# Side-chain swaps in a minibinder against a Streptomyces ABM domain-containing protein

Target sequence: MPFTEVVTFRLREGVRTEDFLAAAFRMDREFQPTQPGYLPGSRRTLRSPDGTWMISVDWETVQDSENSQAAFADAGEITEAYLGAMDPDSARIETWELFIPPAQ

Starting binder: MEETREFVREEIEYLLENPDELGLSEPLRDFLEAIGENVDDIFEGGSASGMFVLLILKVMYYIFKRNGMDELADEVEEQIRALREAMREAR

The two are predicted to dock like this:
């Protein structure tokens, strides 16, 4: 059963948007594709008008997303640059069941 | 939940007193500093979810584990289990 993992956060004061985007896109290239159950091409980096950021990622199962959180916590420099950009008191992680339209 | 909050507060202080010895990267130090400055807000639910607190605990677990601090890593694992149980009961 596929799920979407949604992470929302604001950036810490002083973090430049281009530095955050470099870290986020490094995650796209170097971390996300190695994660079992990741649905290729599904990682999105979004910003709302009020400055809140959202990362969404689709997974084959909710367990795959939880396993990737452990891998994320252990992944070293790549994930630490991305994690260090977040304001932690603003951060939320949610999982949503994903319903995919049938192929035509 | 109060127990986990105080655990996080105490261990964040420890981590930030020993950053070079623990091999903390600059971005990771920044993250941990922000947690330490905001620990009460994070746990009062105003701006953080229980799922994000679980991620914080997992980061702490791997810092301790990679530094050979198995007893502290085990304590973090116990806090992870306690938090998961508290989140389940709140449903």
């Amino acid at each position: 059963m596929p799920f979407t993992e949604v992470v929302t956060f604001r950036l810490r004061e002083g973090v430049r948007t281009e530095d955050f985007l470099a870290a986020a896109f490094r995650m796209d290239r170097e971390f996300q594709p190695t994660q079992p159950g990741y649905l290729p091409g599904s990682r999105r980096t979004l910003r709302s008008p009020d400055g809140t950021w959202m990362i969404s990622v689709d997974w084959e199962t909710v367990q795959d997303s939880e396993n990737s959180q452990a891998a994320f916590a252990d992944a070293g420099e790549i994930t630490e640059a991305y994690l260090g950009a977040m304001d932690p008191d603003s951060a939320r992680i949610e999982t949503w069941e994903l319903f995919i339209p049938p192929a035509q | 939940m109060e127990e986990t909050r105080e655990f996080v507060r105490e261990e964040i202080e420890y981590l930030l007193e020993n950053p070079d010895e623990l091999g903390l990267s600059e971005p990771l130090r920044d993250f941990l500093e922000a947690i330490g400055e905001n620990v009460d807000d994070i746990f009062e639910g105003g701006s953080a979810s229980g799922m994000f607190v679980l991620l914080i605990l997992k980061v702490m677990y791997y810092i301790f584990k990679r530094n050979g601090m198995d007893e502290l890593a085990d304590e973090v694992e116990e806090q992870i289990r306690a938090l998961r149980e508290a989140m389940r009961e709140a449903r």

Every structure and outcome here is a model's prediction, not an experimental result.

## Step 1: Phe31Tyr/Met51Leu

The Phe31Tyr/Met51Leu binder was predicted to engage the target far less strongly than the starting design, which remained the reference. Phe31, in the binder's second helix, had rested on target Leu83 and Pro88, and Met51, in its third, on Ile93. The variant could not be placed reliably, so neither the added hydroxyl nor the branched leucine could be singled out.

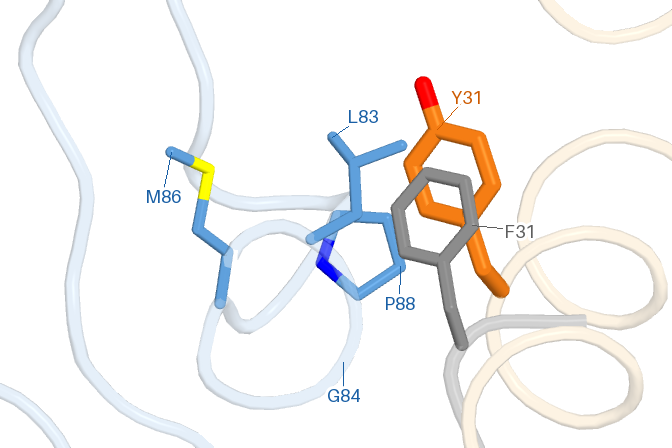
Phe31Tyr near target Leu83 and Pro88, with the old side chain gray, the new one orange and target residues blue. Here and below, any dashes link polar atoms that lie close in one sampled model; the discussion ignores those that don't recur across predictions.

## Step 2: Phe52Ile

With Phe52Ile, predicted binding came out weaker than for the reference. The third-helix ring had spanned target Pro88, Ala91 and Ile93, while isoleucine reached only Ala91. The smaller side chain probably left this nonpolar patch underfilled.

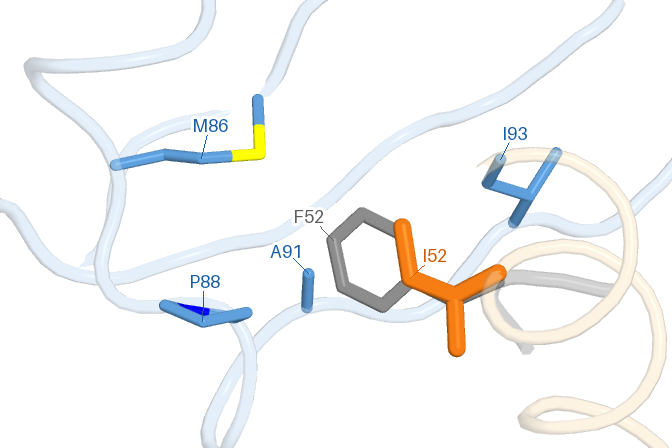
Phe52Ile near target Pro88, Ala91 and Ile93.

## Step 3: Asp41Ser

Following Asp41Ser, the modelled complex showed improved binding, and this became the reference. Asp41, in the second helix, had put a negative charge beside target Asp89. Serine hydrogen-bonded to that residue instead, plausibly turning repulsion into attraction. Binder Ala48 also settled against target Arg92 and Glu94 and made a backbone hydrogen bond with Ile93.

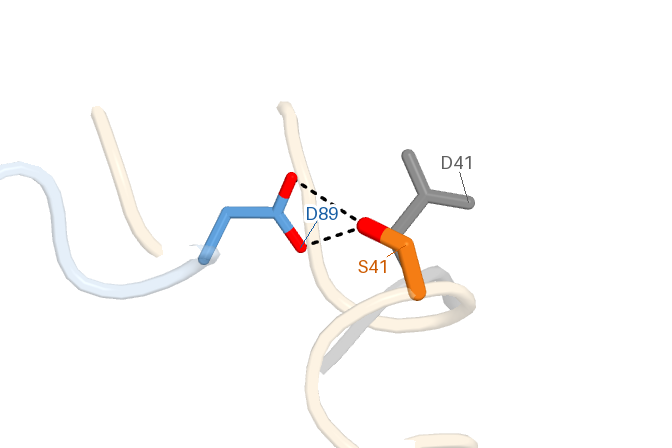
Asp41Ser beside target Asp89.

## Step 4: Ala34Ile/Lys58His

The Ala34Ile/Lys58His variant was predicted to engage the target much less strongly than the reference. In the second helix, Ile34 kept alanine's contact with target Pro88 and added Arg12. In the third, His58 lay against target Gln69 and Ala70 without lysine's hydrogen bond to Gln69. Binder Ile42 also left Pro88, and Ala48 lost its backbone bond. Either swap could have been responsible.

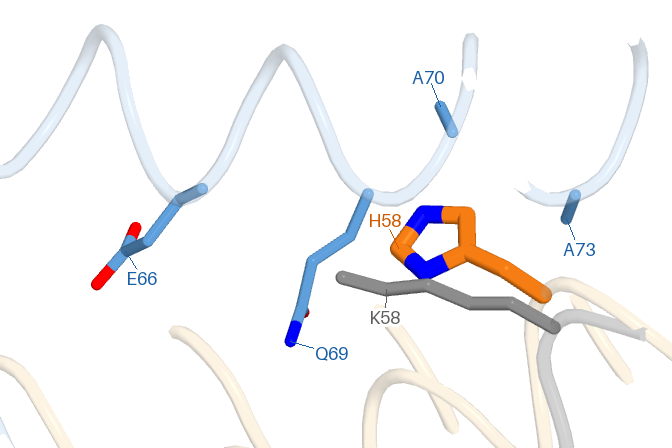
Lys58His near target Gln69 and Ala70.

## Step 5: Lys58Ser

With Lys58Ser alone, computed binding came out far weaker than for the reference. Serine lost target Gln69 and only grazed Ala73. Binder Met51 and Leu55 picked up Gln69, but Phe31 left target Pro88 and Ala48 lost its bond to Ile93. Lysine's reach and terminal amine apparently helped seat the third helix.

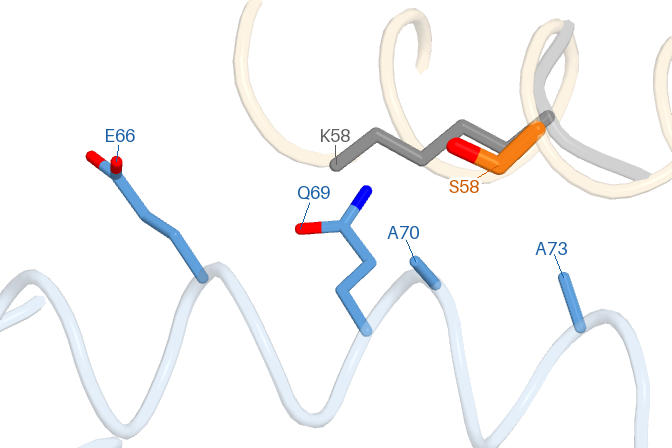
Lys58Ser near target Gln69 and Ala73.

## Step 6: Phe31Leu/Arg66Gln

Following Phe31Leu/Arg66Gln, predicted binding was severely impaired relative to the reference. The swaps removed the ring that lay on target Leu83 and Pro88, and the third-helix charge that paired with target Glu80. No dependable arrangement of the complex emerged, so contacts could not explain the result.

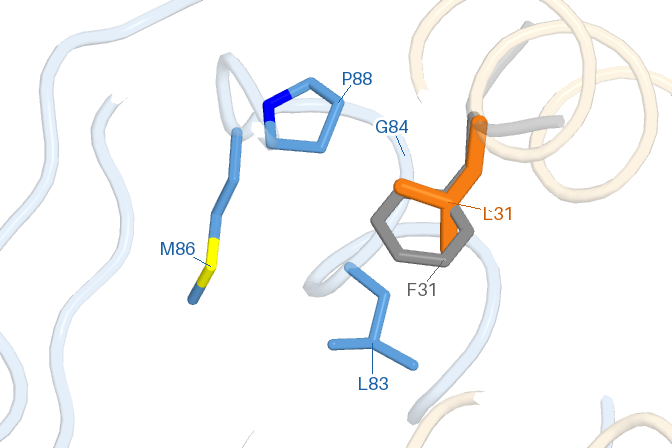
Phe31Leu near target Leu83 and Pro88.

## Step 7: Ser25Lys/Gly45Asn

The Ser25Lys/Gly45Asn binder was expected to engage the target far less strongly than the reference. Ser25, in a loop, had hydrogen-bonded to target Glu80, which lysine hardly reached despite its opposite charge. Gly45, in the second helix, had brushed target Arg92, while asparagine found no lasting partner. Binder Ala48 and Ser49 also lost contacts along the target's Arg92–Glu94 strand, perhaps because Asn45 disturbed the local backbone, though neither swap was tested alone.

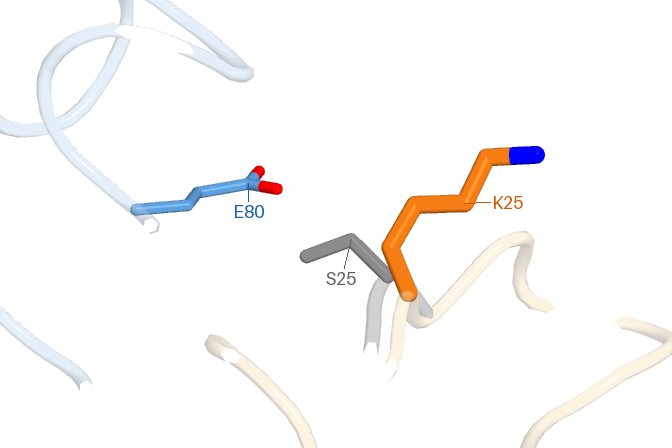
Ser25Lys beside target Glu80.

## Step 8: Ser41Val/Tyr62Ile

With Ser41Val/Tyr62Ile, predicted binding came out much weaker than for the reference. Valine touched target Asp89 but could not donate serine's hydrogen bond. Ile62, in the third helix, kept tyrosine's contacts with target Ala73 and Asp74. Binder Arg66 gained a salt bridge to Asp74, while Phe31 lost target Pro88 and Ser49 lost Arg92. A nonpolar group against Asp89 was a plausible but unconfirmed cause.

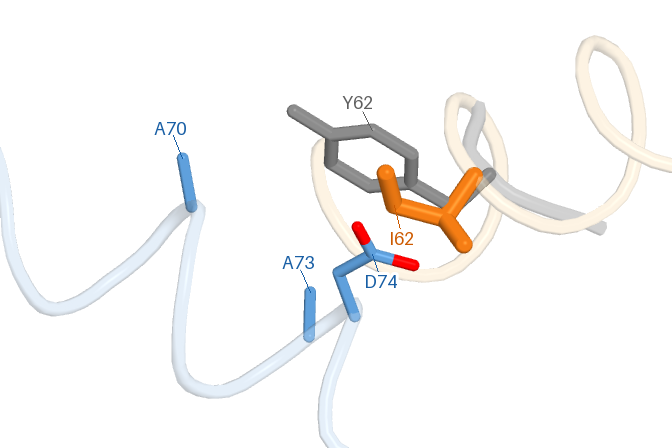
Tyr62Ile near target Ala73 and Asp74.

## Step 9: Ala48Gly

Following Ala48Gly, the complex showed better predicted binding, and the swap joined Ser41 in the reference. Glycine, early in the third helix, gave up alanine's packing on target Arg92 and Glu94 but kept the backbone bond with Ile93. Binder Ser47 gained a hydrogen bond to Glu94. Removing the methyl group may have let the backbone fit the strand more snugly.

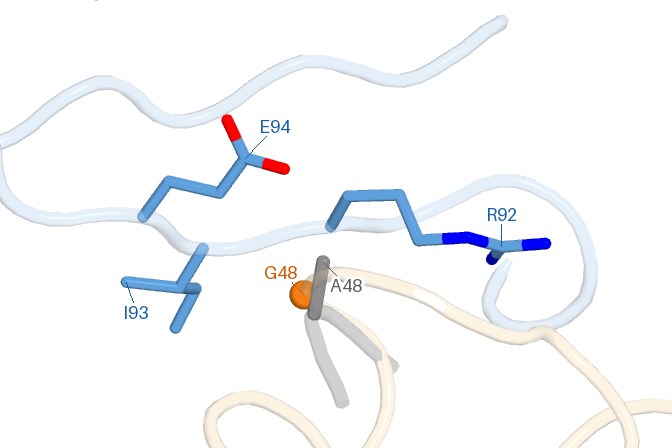
Ala48Gly beside target Arg92, Ile93 and Glu94.

## Step 10: Phe31Tyr/Lys58Arg

The Phe31Tyr/Lys58Arg variant engaged the target far less strongly than the reference in the prediction. Tyr31 still lay on target Leu83. Arg58 kept the positive charge and touched target Gln69 and Ala70, but lost the Gln69 hydrogen bond. Binder Leu55 left target Ile93, while binder Arg84 gained a salt bridge to target Glu66. Both swaps looked conservative, and their effects could not be separated.

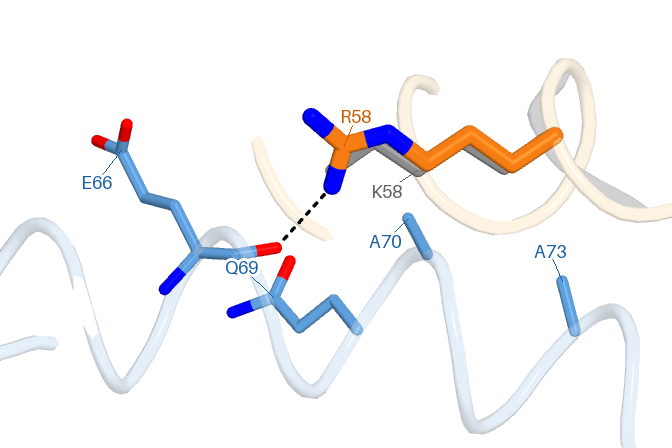
Lys58Arg near target Gln69 and Ala70.

## Step 11: Arg66Lys

With Arg66Lys, modelled binding came out about equal to the reference, which kept arginine. The salt bridge moved from target Glu80 to Asp74, so either acid seemed an adequate partner.

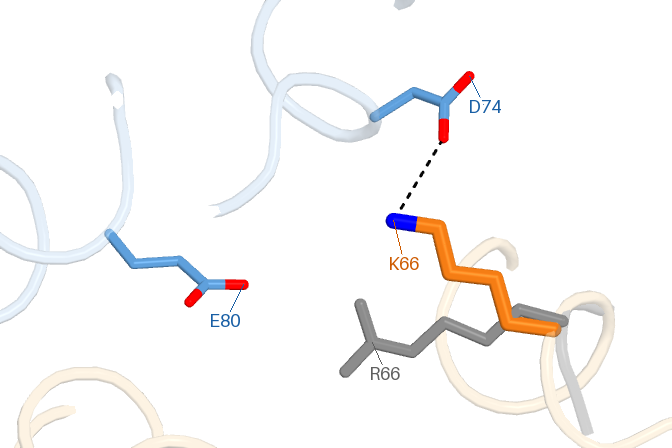
Arg66Lys near target Asp74 and Glu80.

## Step 12: Lys58Tyr/Met69Phe

Following Lys58Tyr/Met69Phe, predicted binding was impaired relative to the reference. Tyr58 rested on target Ala70 and lost Gln69. Binder position 69, in a loop, had no persistent target contact before or after. That made the lost hydrogen bond the likelier cause, although an indirect effect of Phe69 remained possible.

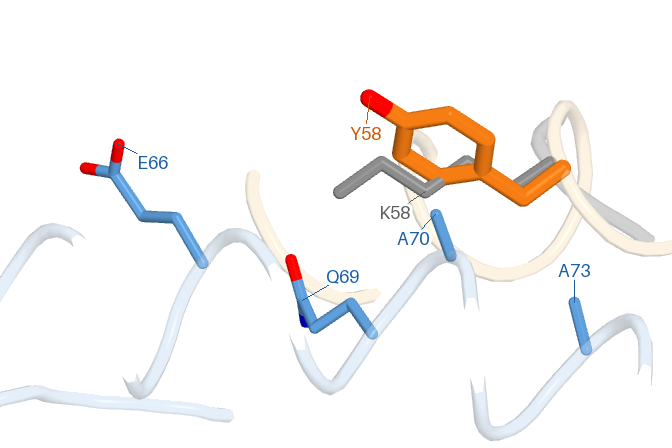
Lys58Tyr near target Gln69 and Ala70.

## Step 13: Arg66Asn

The Arg66Asn binder was predicted to engage the target about as strongly as the reference, which stayed unchanged. A hydrogen bond to target Asp74 replaced the Glu80 salt bridge, suggesting that a neutral polar group could do this job too.

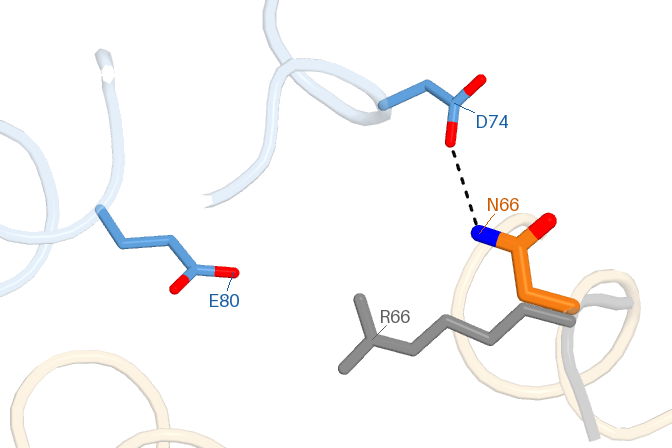
Arg66Asn near target Asp74 and Glu80.

## Step 14: Gly48Gln

With Gly48Gln, computed binding came out weaker than for the reference. Glutamine only skimmed target Arg92, Ile93 and Glu94, and the backbone bond disappeared. Binder Ser47 lost Glu94 and Ser49 lost Arg92. The added bulk probably held the binder off the strand, consistent with glycine outdoing alanine.

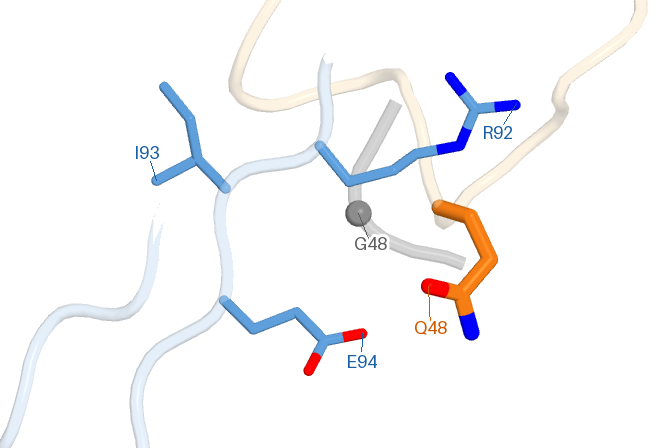
Gly48Gln beside target Arg92, Ile93 and Glu94.

## Step 15: Pro27Ser/Leu28Phe

Following Pro27Ser/Leu28Phe, the modelled complex showed improved binding, and both second-helix swaps entered the reference. Pro27 had rested on target Ala81, whereas serine hydrogen-bonded to target Arg12 through its backbone and side chain. Phe28, like leucine, lay against target Glu80. Binder Phe31 gained target Gly84 and Met86, and Phe52 gained Leu83.

Together these gains apparently outweighed the loss of binder Ser25's bond to Glu80, Asp30's packing on Arg12 and Ser47's bond to Glu94. The credit belonged to the pair.

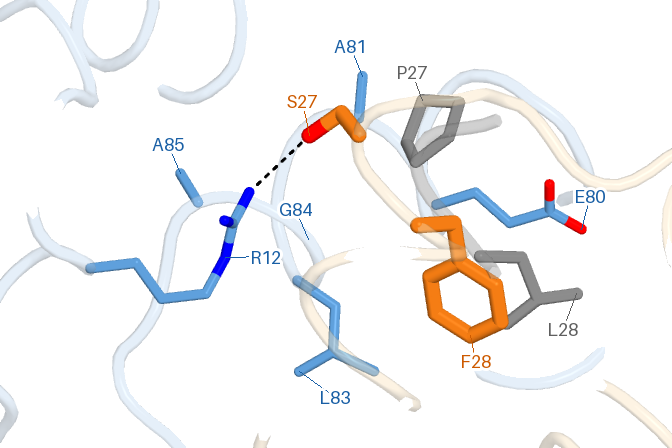
Pro27Ser/Leu28Phe near target Arg12, Glu80 and Ala81.

## Step 16: Ile35Thr/Tyr62Arg

The Ile35Thr/Tyr62Arg variant was predicted to engage the target about as strongly as the reference and was not kept. Thr35, in the second helix, retained isoleucine's contact with target Pro88. Arg62 still lay against target Ala73 and Asp74 and added a salt bridge to Asp74. Binder Ser25 regained target Glu80, and Phe28 reached Leu83. The contacts did not explain why these additions brought no net gain.

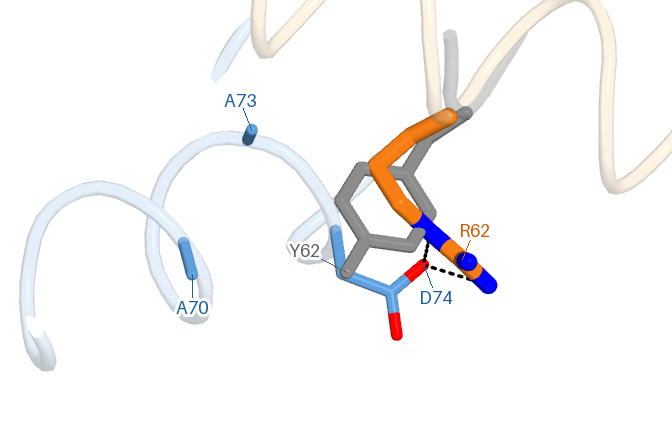
Tyr62Arg near target Ala73 and Asp74.

## The final design

The best design carried Pro27Ser/Leu28Phe/Asp41Ser/Ala48Gly. Its interface was modelled with confidence, and its predicted binding was far stronger than the starting binder's.

Final binder: MEETREFVREEIEYLLENPDELGLSESFRDFLEAIGENVDSIFEGGSGSGMFVLLILKVMYYIFKRNGMDELADEVEEQIRALREAMREAR

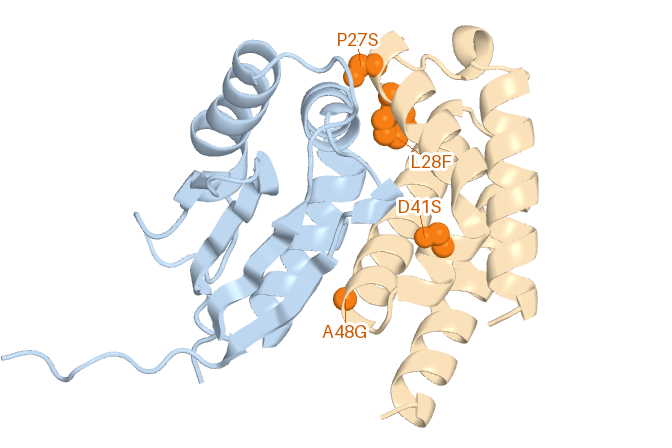
The final complex, target pale blue and binder pale orange, with side chains that differ from the start as orange spheres.

## What this target wants

The predictions favored broad nonpolar coverage of target Leu83, Pro88, Ala91 and Ile93, centered on binder Phe31 and Phe52 and supported by Ala34, Ile35, Ile42, Met51 and Leu55. Shrinking Phe52 hurt. Every variant replacing Phe31 fared badly, though each carried a second swap.

Around that patch, they favored a small hydrogen-bond donor at binder position 41, facing target Asp89, and glycine at 48, where the backbone met target Ile93. Ser27, bonding to target Arg12, and Phe28, lying on Glu80, were favored as a pair. Lysine was preferred at 58 over every alternative tried, although its Gln69 bond was not among the final model's contacts. Position 66 accepted arginine, lysine or asparagine near target Asp74 and Glu80.

The predictions argued against an acid beside target Asp89, bulk against the Arg92–Glu94 strand, and smaller side chains in place of the central rings.